The target is a gene transfer agent family protein from Paracoccaceae, or possibly one domain of it: MVNAYRGEVAIDVNGETQVMRLTLGALASLEARLESGSLVALVSRFEEGSFRAADLAVLISAGLGMEEDEVLRAEFGGGPMAAARAAAQLLKVTFALPEAEESQ

The starting binder is an antibody Fv with heavy and light variable domains: VH: QVQLQQSGAELVRPGTSVKISCKASGYNFTSNLIGWVKQRPGHGLEWIGDILPQNGQTNYNEKFKGKATLTADTSSSTAYMQLSSLTSEDSAVYFCATRLRNSAYWGQGTTLTVSS VL: DIQMTQSSSSFSVSLGDRTTITCKASEDINNRLAWFQQKPGNAPRLLISGASNLQTGVPSRFSGSGSGKDYTLSITSLQTEDVATYYCQQSKTLQRTFGGGTKLEIK

Folding the sequences together gives this model.
Amino acid sequence: MVNAYRGEVAIDVNGETQVMRLTLGALASLEARLESGSLVALVSRFEEGSFRAADLAVLISAGLGMEEDEVLRAEFGGGPMAAARAAAQLLKVTFALPEAEESQ
Amino acid sequence: QVQLQQSGAELVRPGTSVKISCKASGYNFTSNLIGWVKQRPGHGLEWIGDILPQNGQTNYNEKFKGKATLTADTSSSTAYMQLSSLTSEDSAVYFCATRLRNSAYWGQGTTLTVSS
Amino acid sequence: DIQMTQSSSSFSVSLGDRTTITCKASEDINNRLAWFQQKPGNAPRLLISGASNLQTGVPSRFSGSGSGKDYTLSITSLQTEDVATYYCQQSKTLQRTFGGGTKLEIK
């Protein structure tokens, strides 16, 4: 069971449902490894409805605690698009604003 | 509890083959890569390759292509490494390992001695 | 293959001291670097991945830093259980390679 309040996102990897989450340490490591730009730039591309395939492997690697080459060789349930949607959701829940019910 | 239990020490002659086993428990063996590492005294660590048990796909260090063959048996949750055409250079401790989330788990090591 | 160089093969340190171990790659590995600890008779233990990502159960006195070709493992306040050999490993390429190792000893 995943908990979005903890920034958790489910992803099927090699026939097993696993949980992704970005800790502060994982976020720092992720930014250092991005080839396509900074973490801020990555988040901006997500908000615009796009992000690069090269950045997906780094993001999923950070979310799972899994080596990037292992991510690149993994079989994802629902295929590469399902993996991309899970990665996008991971960014969304990690950087999402608090529920607007109290501000609206 | 995650465990990787390797087969015992081997003493073999040059030119023969040996098969080292790594039995996994406490996690989903089928869905996770298992890797192999060689350690010779005074020579540090060398990565040999890995295998995904689910589909048998392997990735080998170029130095070990033709030397090592990695297989996995999902019904027994056991990974295997066969080393062929053994020479004294193959005398080493061999480890299997897996990585699960932000942790790594290793077998206890298997000592191989190739004696002329 | 990417060569990983640990310039010191061994050195002695005092308990409680801060210690650093360096690792240099032959080309830019973009923070795809891991640090392992190994004690005699034992398997290696993963300490750090992604150059700076501390692994579960590893004491916070360990830290990793660096970028490009140059990487450092730091141990603050050295403890007796930290006496070991430390290896770096790059995973930028499928041809993963280890450094030669650095052995820490107590004075």
């Amino acid at each position: 069971m995943v908990n979005a309040y903890r920034g958790e996102v489910a992803i099927d990897v090699n026939g097993e449902t696993q949980v992704m989450r970005l800790t502060l340490g994982a976020l720092a490591s992720l930014e250092a490894r991005l080839e396509s730009g900074s973490l801020v730039a990555l988040v901006s591309r997500f908000e615009e409805g796009s992000f690069r395939a090269a950045d997906l492997a780094v993001l999923i690697s950070a979310g799972l605690g899994m080596e990037e080459d292992e991510v690149l060789r993994a079989e994802f349930g629902g295929g590469p698009m399902a993996a991309a949607r899970a990665a996008a959701q991971l960014l969304k829940v990690t950087f999402a604003l608090p529920e607007a019910e109290e501000s609206q | 509890q995650v465990q990787l239990q390797q087969s015992g020490a081997e003493l073999v002659r040059p030119g023969t083959s040996v098969k080292i086993s790594c039995k996994a428990s406490g996690y989903n063996f089928t869905s996770n890569l298992i890797g192999w590492v060689k350690q010779r005294p005074g020579h540090g660590l060398e990565w040999i390759g890995d295998i995904l048990p689910q589909n048998g796909q392997t990735n080998y260090n170029e130095k070990f292509k033709g030397k090592a063959t990695l297989t996995a048996d999902t019904s027994s949750s056991t990974a295997y490494m066969q080393l062929s055409s053994l020479t004294s250079e193959d005398s080493a401790v061999y480890f299997c390992a897996t990585r699960l989330r932000n942790s790594a788990y290793w077998g206890q090591g298997t000592t191989l001695t190739v004696s002329s | 293959d990417i060569q990983m160089t640990q310039s010191s093969s061994s050195f002695s340190v005092s308990l409680g001291d801060r210690t650093t171990i360096t690792c240099k790659a032959s080309e830019d590995i973009n923070n795809r670097l891991a640090w392992f600890q190994q004690k005699p008779g034992n398997a290696p233990r993963l300490l750090i991945s992604g150059a700076s990502n501390l692994q579960t159960g590893v004491p916070s006195r360990f830290s990793g830093s660096g970028s490009g070709k140059d990487y450092t493992l730091s141990i603050t306040s050295l403890q007796t259980e930290d006496v070991a050999t430390y290896y770096c490993q790059q995973s930028k390429t499928l041809q993963r390679t280890f450094g030669g190792g650095t052995k820490l000893e107590i004075k």

Residues are numbered sequentially along each chain, without an antibody numbering scheme. All structures and effects described here are computed, and none has been confirmed by experiment.

The site combines a strand and loop segment of the target, Val13 to Val19, with helical surface from Gly25 to Arg33 and a stretch of helix and loop from Val58 to Glu75. That last stretch includes an acidic run, Glu67 to Glu70. In the starting model, heavy CDR-H1 and CDR-H2 gather around target Asn14, and heavy Asp50 forms a salt bridge with target Arg73. Heavy Arg99, light Arg32 and light Arg96 pair with target Glu67, Glu68 and Asp69, respectively. Each variant is compared with the baseline, the best design up to that point.

## Variant 1: heavy Q54Y

With heavy Q54Y, in CDR-H2, computed binding goes up. Heavy Gln54 rests against target Asn14 and donates a hydrogen bond to target Glu75. Tyrosine gives up that bond but lies across Asn14, Gly15 and Glu75. Additional packing appears between heavy Leu33, Asn55 and Arg101 and target Arg73, Glu75 and Leu64, respectively, while light Asn31 loses touch with target Arg33.

Glycine leaves its backbone exposed to a flat ring, and the broader coverage probably outweighs the lost hydrogen bond. This variant becomes the baseline.

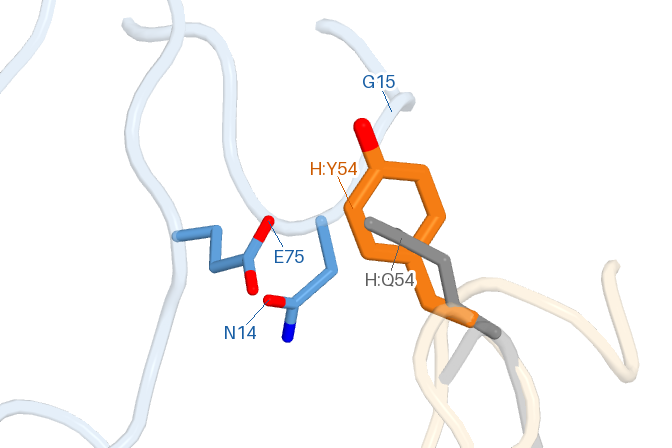
Heavy Q54Y beside target Asn14, Gly15 and Glu75, with the old side chain in gray, the new one in orange and target residues in blue. In every panel, a dashed line is a polar contact in that particular model; only those that persist from model to model count as bonds in the text.

## Variant 2: heavy Y54Q and R101L

Combining heavy Y54Q with heavy R101L is expected to reduce affinity sharply. In the baseline, heavy Arg101 of CDR-H3 hydrogen-bonds to the backbone of target Val19 and Gly63 and packs against target Leu64. The variant cannot be placed reliably on the target, so its contacts are unknown.

A leucine side chain cannot donate hydrogen bonds, and the other edit removes the ring at heavy position 54. Both losses may contribute, and neither edit is kept.

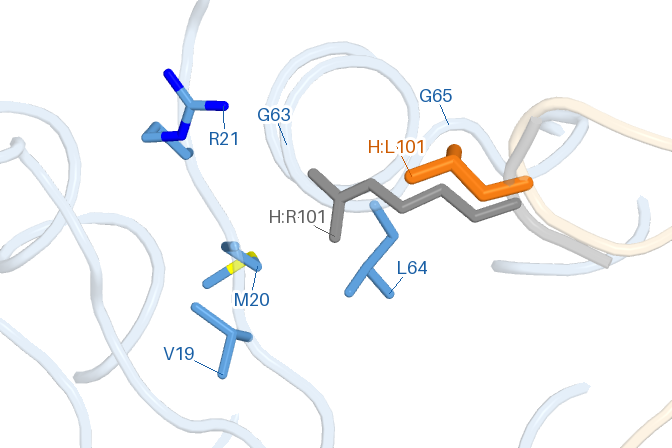
Heavy R101L, with the variant laid onto the earlier design's pose, near target Val19, Arg21, Gly63 and Leu64.

## Variant 3: heavy R101Y and light T93R

Computed binding goes down when heavy R101Y is paired with light T93R. Heavy Tyr101 packs against target Arg21 and Leu64 but makes neither of the arginine's hydrogen bonds to the target backbone. Light position 93, in CDR-L3, has no stable contact as either threonine or arginine. Heavy Asn55 also stops packing against target Glu75.

Both replacements of heavy Arg101 remove a group well suited to binding backbone carbonyls, which suggests that this role matters, although each comes with a second edit. The baseline stands.

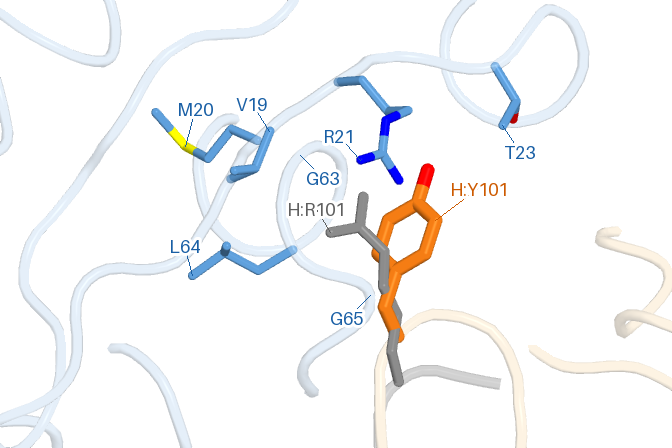
Heavy R101Y among target residues including Val19, Arg21, Gly63 and Leu64.

## Variant 4: heavy N102W and light S91T

Together, heavy N102W and light S91T are expected to enhance affinity. Heavy Asn102, in CDR-H3, has no consistent contact with the target, whereas tryptophan packs against target Gly65 and forms a backbone-to-backbone hydrogen bond with it. In CDR-L3, light Ser91 hydrogen-bonds to target Glu67, and threonine packs against that residue instead. Light Arg32 gains packing on target Arg33 and a hydrogen bond to its backbone.

The large indole plausibly covers surface that asparagine leaves unused, but this comparison cannot divide the credit between the edits. Both enter the baseline.

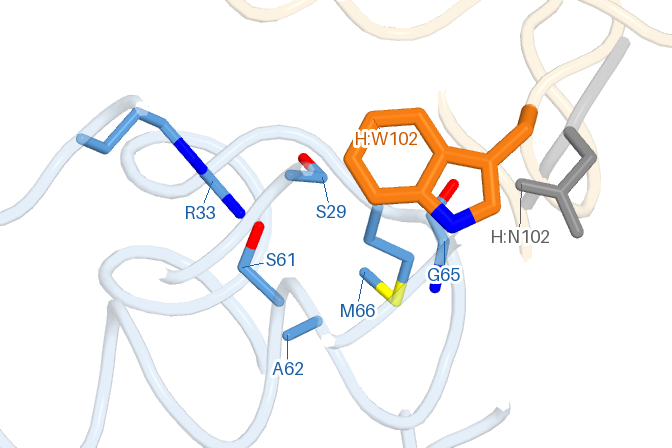
Heavy N102W, with the old binder laid onto the new pose, near target Ser61, Ala62, Gly65 and Met66.

## Variant 5: heavy N32V

Heavy N32V leaves computed binding essentially unchanged. The asparagine, in CDR-H1, only grazes target Glu16, and valine makes no lasting contact. Neighboring heavy Ser31 trades its hydrogen bond to the backbone of target Asn14 for one to Glu16, and heavy Arg99 loses its packing against target Glu67. Heavy position 32 appears to contribute little directly, and the edit is not adopted.

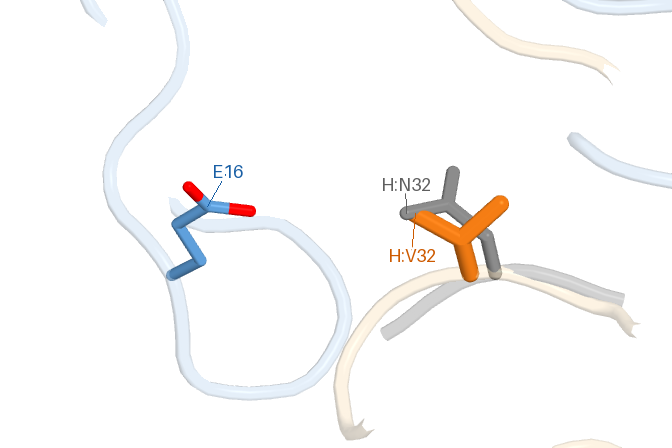
Heavy N32V next to target Glu16.

## Variant 6: heavy D50W

With heavy D50W, computed binding goes down steeply. Heavy Asp50, in CDR-H2, forms a salt bridge with target Arg73, and no dependable complex is predicted once tryptophan replaces it.

The edit removes a complementary charge and adds considerable bulk, either of which could be responsible. The aspartate may be especially useful because light Arg96 also lies close to target Arg73, and an acid would offset those like charges. Heavy Asp50 stays.

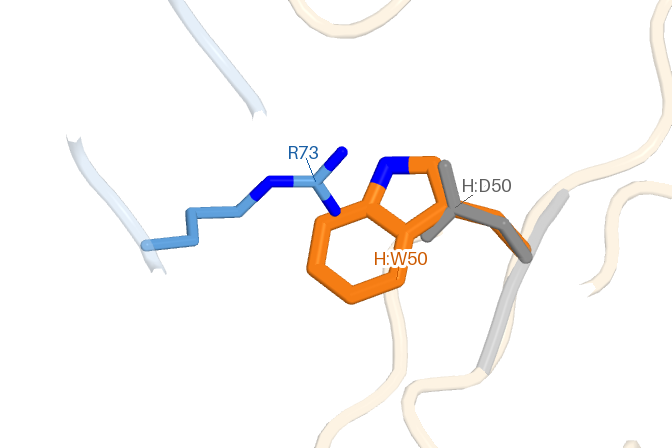
Heavy D50W, with the variant laid onto the earlier design's pose, beside target Arg73.

## Variant 7: light N30D

Light N30D is expected to have little effect on affinity. Asparagine and aspartate at this CDR-L1 position both make only marginal contact with target Arg33, so the new negative charge yields no salt bridge. Light Arg32 loses its contacts with Arg33 and gains packing on target Glu68, while heavy Arg99 no longer packs against target Glu67. An opposite charge nearby seems insufficient without a close approach, and the baseline is retained.

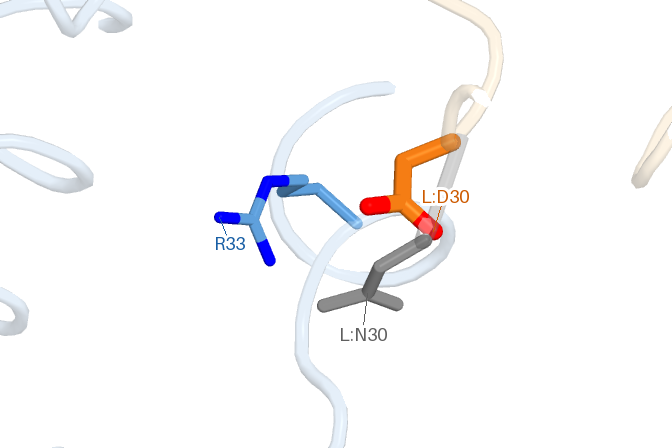
Light N30D near target Arg33.

## Variant 8: heavy S31K

A large reduction in affinity is expected from heavy S31K. Heavy Ser31, in CDR-H1, sits against target Asn14 and Glu16. It hydrogen-bonds to Asn14 through its own backbone and also bonds to the backbone of that residue. The lysine variant has no well-defined binding position.

Although lysine could in principle pair with target Glu16, its long side chain probably does not fit where the two chains approach so closely. Serine is kept.

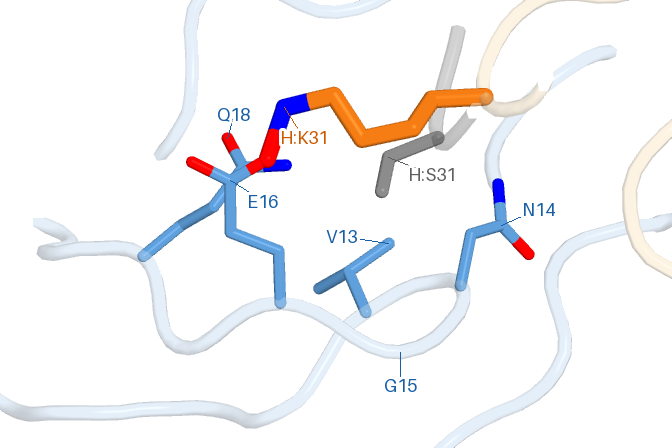
Heavy S31K beside target Val13, Asn14, Gly15, Glu16 and Gln18.

## Variant 9: heavy N59D and light G50K

The pair heavy N59D and light G50K is expected to reduce affinity. Heavy position 59, in CDR-H2, only brushes target Arg73 before and after the edit. Light Gly50, in CDR-L2, lies at the edge of target Arg33, and lysine there finds no stable partner. Light Arg32 and Arg96 gain salt bridges to target Glu67 and Glu70, respectively, but Arg32 loses its hold on Arg33 and heavy Arg99 loses its packing on Glu67.

Placing lysine near an arginine may be unfavorable, though the contacts do not establish a cause or single out one edit. Both are discarded.

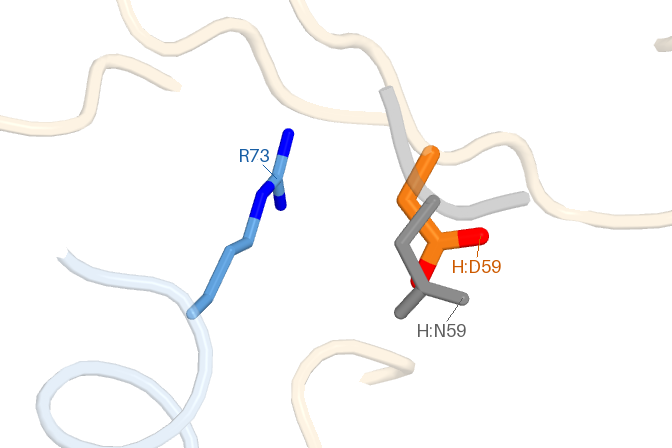
Heavy N59D near target Arg73.

## Variant 10: heavy Y54Q

When heavy Y54Q is made alone, computed binding goes down. Glutamine recovers its hydrogen bond to target Glu75 and still touches target Asn14, but the packing on Gly15 and Glu75 is gone. Heavy Asn55 and Arg99 also lose packing, and new hydrogen bonds from heavy Asn32 to target Glu16 and from Arg99 to the backbone of target Gly65 do not compensate.

This agrees with variant 1 in suggesting that aromatic coverage is worth more here than a polar contact. The decline is milder than in variant 2, hinting that heavy R101L adds a cost of its own. Heavy Tyr54 remains.

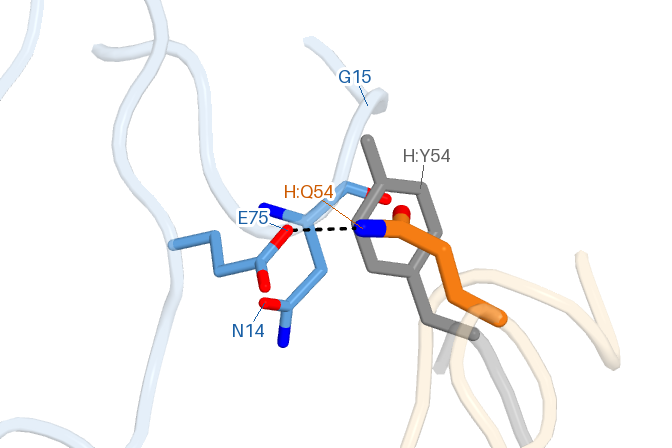
Heavy Y54Q beside target Asn14, Gly15 and Glu75.

## Variant 11: light N53Y

Light N53Y makes computed binding go up. Light Asn53, in CDR-L2, scarcely reaches target Ser29, while tyrosine packs against target Gly25 and Ala26. The only other change is that heavy Arg99 stops packing against target Glu67.

These two small helical residues offer an unobstructed surface for a ring, which likely explains the gain. The variant becomes the baseline.

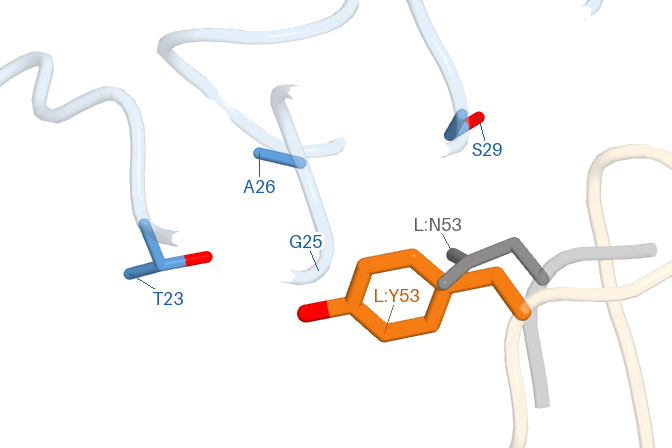
Light N53Y near target Thr23, Gly25, Ala26 and Ser29.

## Variant 12: heavy Q57N

Computed binding holds about level with heavy Q57N. The glutamine, in CDR-H2, has only a glancing contact with target Arg73, and the shorter asparagine has no regular contact at all. Nothing else shifts, consistent with a peripheral position. The edit is not carried forward.

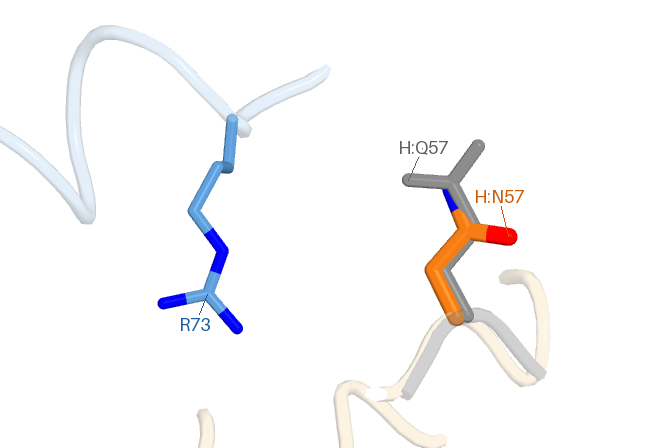
Heavy Q57N near target Arg73.

## Variant 13: heavy S31N

Heavy S31N is expected to reduce affinity greatly. Asparagine keeps the packing on target Asn14 and Glu16, along with the hydrogen bond from its own backbone to Asn14. It loses serine's bond to the Asn14 backbone and forms one to Glu16 instead.

That exchange alone does not explain so large a drop, because a similar one in variant 5 has little effect. Taken with the lysine result, it suggests that this position tolerates larger side chains poorly. Heavy Ser31 is retained.

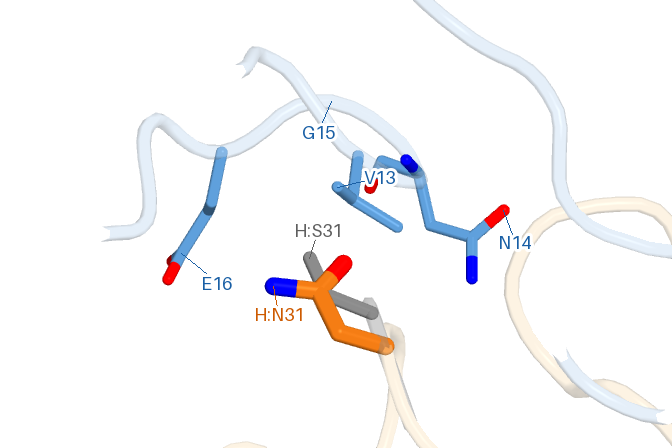
Heavy S31N beside target Val13, Asn14, Gly15 and Glu16.

## Variant 14: heavy W102N

With heavy W102N, computed binding goes down. In the current baseline, heavy Trp102 packs against target Ala26, Ala62, Leu64 and Gly65, and asparagine holds none of these contacts. A hydrogen bond between light Asn30 and target Glu35 also disappears.

Because light Thr91 is still present, this variant shows a contribution from the tryptophan itself, probably through burial of a largely nonpolar patch. The separate value of light S91T remains unknown. The baseline keeps both residues.

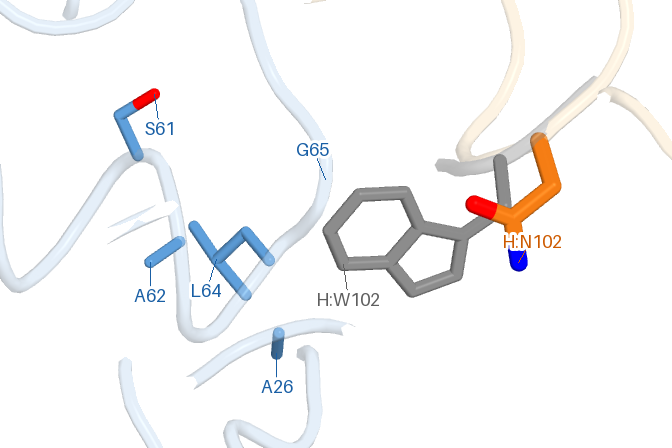
Heavy W102N near target Ala26, Ser61, Ala62, Leu64 and Gly65.

## Variant 15: light N30Y

No appreciable change in affinity is expected from light N30Y. Light Asn30 hydrogen-bonds to target Glu35 in this baseline, and tyrosine replaces that bond with packing on the same residue. Since aspartate is also neutral in effect, the position seems permissive, and a ring brings no evident advantage. Asparagine stays.

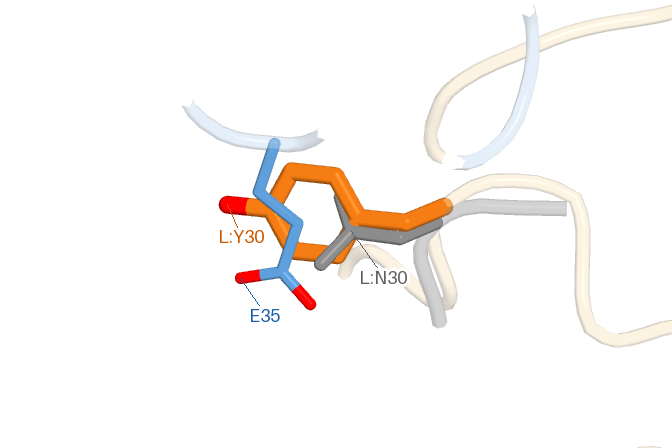
Light N30Y next to target Glu35.

## Variant 16: heavy N55R

Heavy N55R is expected to reduce affinity. Heavy Asn55, in CDR-H2, packs against target Glu75 and hydrogen-bonds to it. Arginine preserves the packing and replaces the hydrogen bond with a salt bridge. Elsewhere, heavy Trp102 gains a backbone hydrogen bond with target Gly65 and loses contact with target Ala62.

The contacts do not readily explain the decline, although ordering and desolvating a long charged side chain may cost more than the salt bridge returns. The edit is dropped.

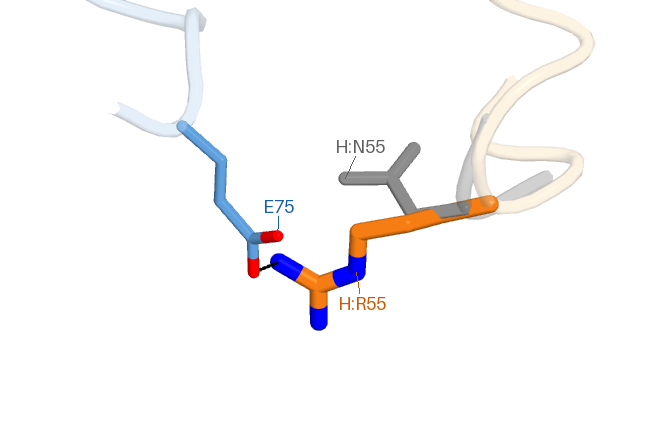
Heavy N55R beside target Glu75.

## Final design

The best design overall is variant 11, which carries heavy Q54Y and N102W with light S91T and N53Y. Its computed binding is far above that of the starting Fv, and its interface is predicted with moderate confidence.

Its sequence is: VH: QVQLQQSGAELVRPGTSVKISCKASGYNFTSNLIGWVKQRPGHGLEWIGDILPYNGQTNYNEKFKGKATLTADTSSSTAYMQLSSLTSEDSAVYFCATRLRWSAYWGQGTTLTVSS VL: DIQMTQSSSSFSVSLGDRTTITCKASEDINNRLAWFQQKPGNAPRLLISGASYLQTGVPSRFSGSGSGKDYTLSITSLQTEDVATYYCQQTKTLQRTFGGGTKLEIK

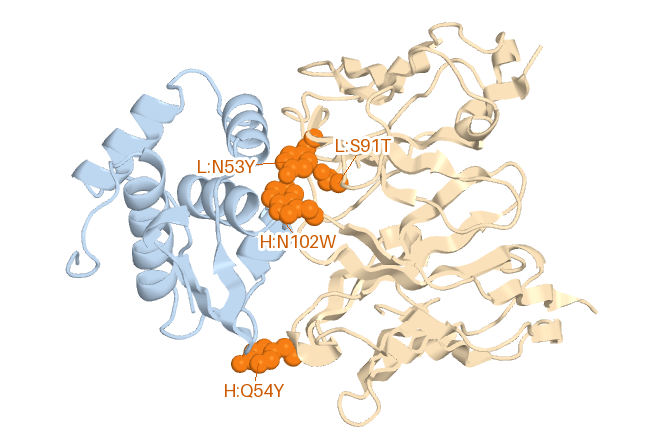
The whole final complex, with the target in pale blue, the binder in pale orange and side chains that differ from the start as orange spheres.

## What the predictions favor

The predictions favor aromatic side chains over surfaces containing glycine and other small residues. Heavy Tyr54 covers target Asn14, Gly15 and Glu75, heavy Trp102 covers target Ala26, Ala62, Leu64 and Gly65, and light Tyr53 covers target Gly25 and Ala26.

Around these, they favor a small serine at heavy 31 against target Asn14, an aspartate at heavy 50 opposite target Arg73, and asparagine over arginine at heavy 55 beside target Glu75. Heavy Arg101, which binds the backbone of target Val19, also appears worth keeping, though it is never changed alone. Heavy Arg99, light Arg32 and light Arg96 complement target Glu67, Glu68 and Asp69 in the final model, but their importance is untested.

The changes to avoid, on this computed evidence, are enlarging heavy 31, replacing the acid at heavy 50 with a bulky ring, and returning heavy 54 or 102 to an amide. None of the variants that add a charge improves predicted binding, even when a salt bridge forms, and the edits tried at heavy 32, heavy 57 and light 30 make little difference.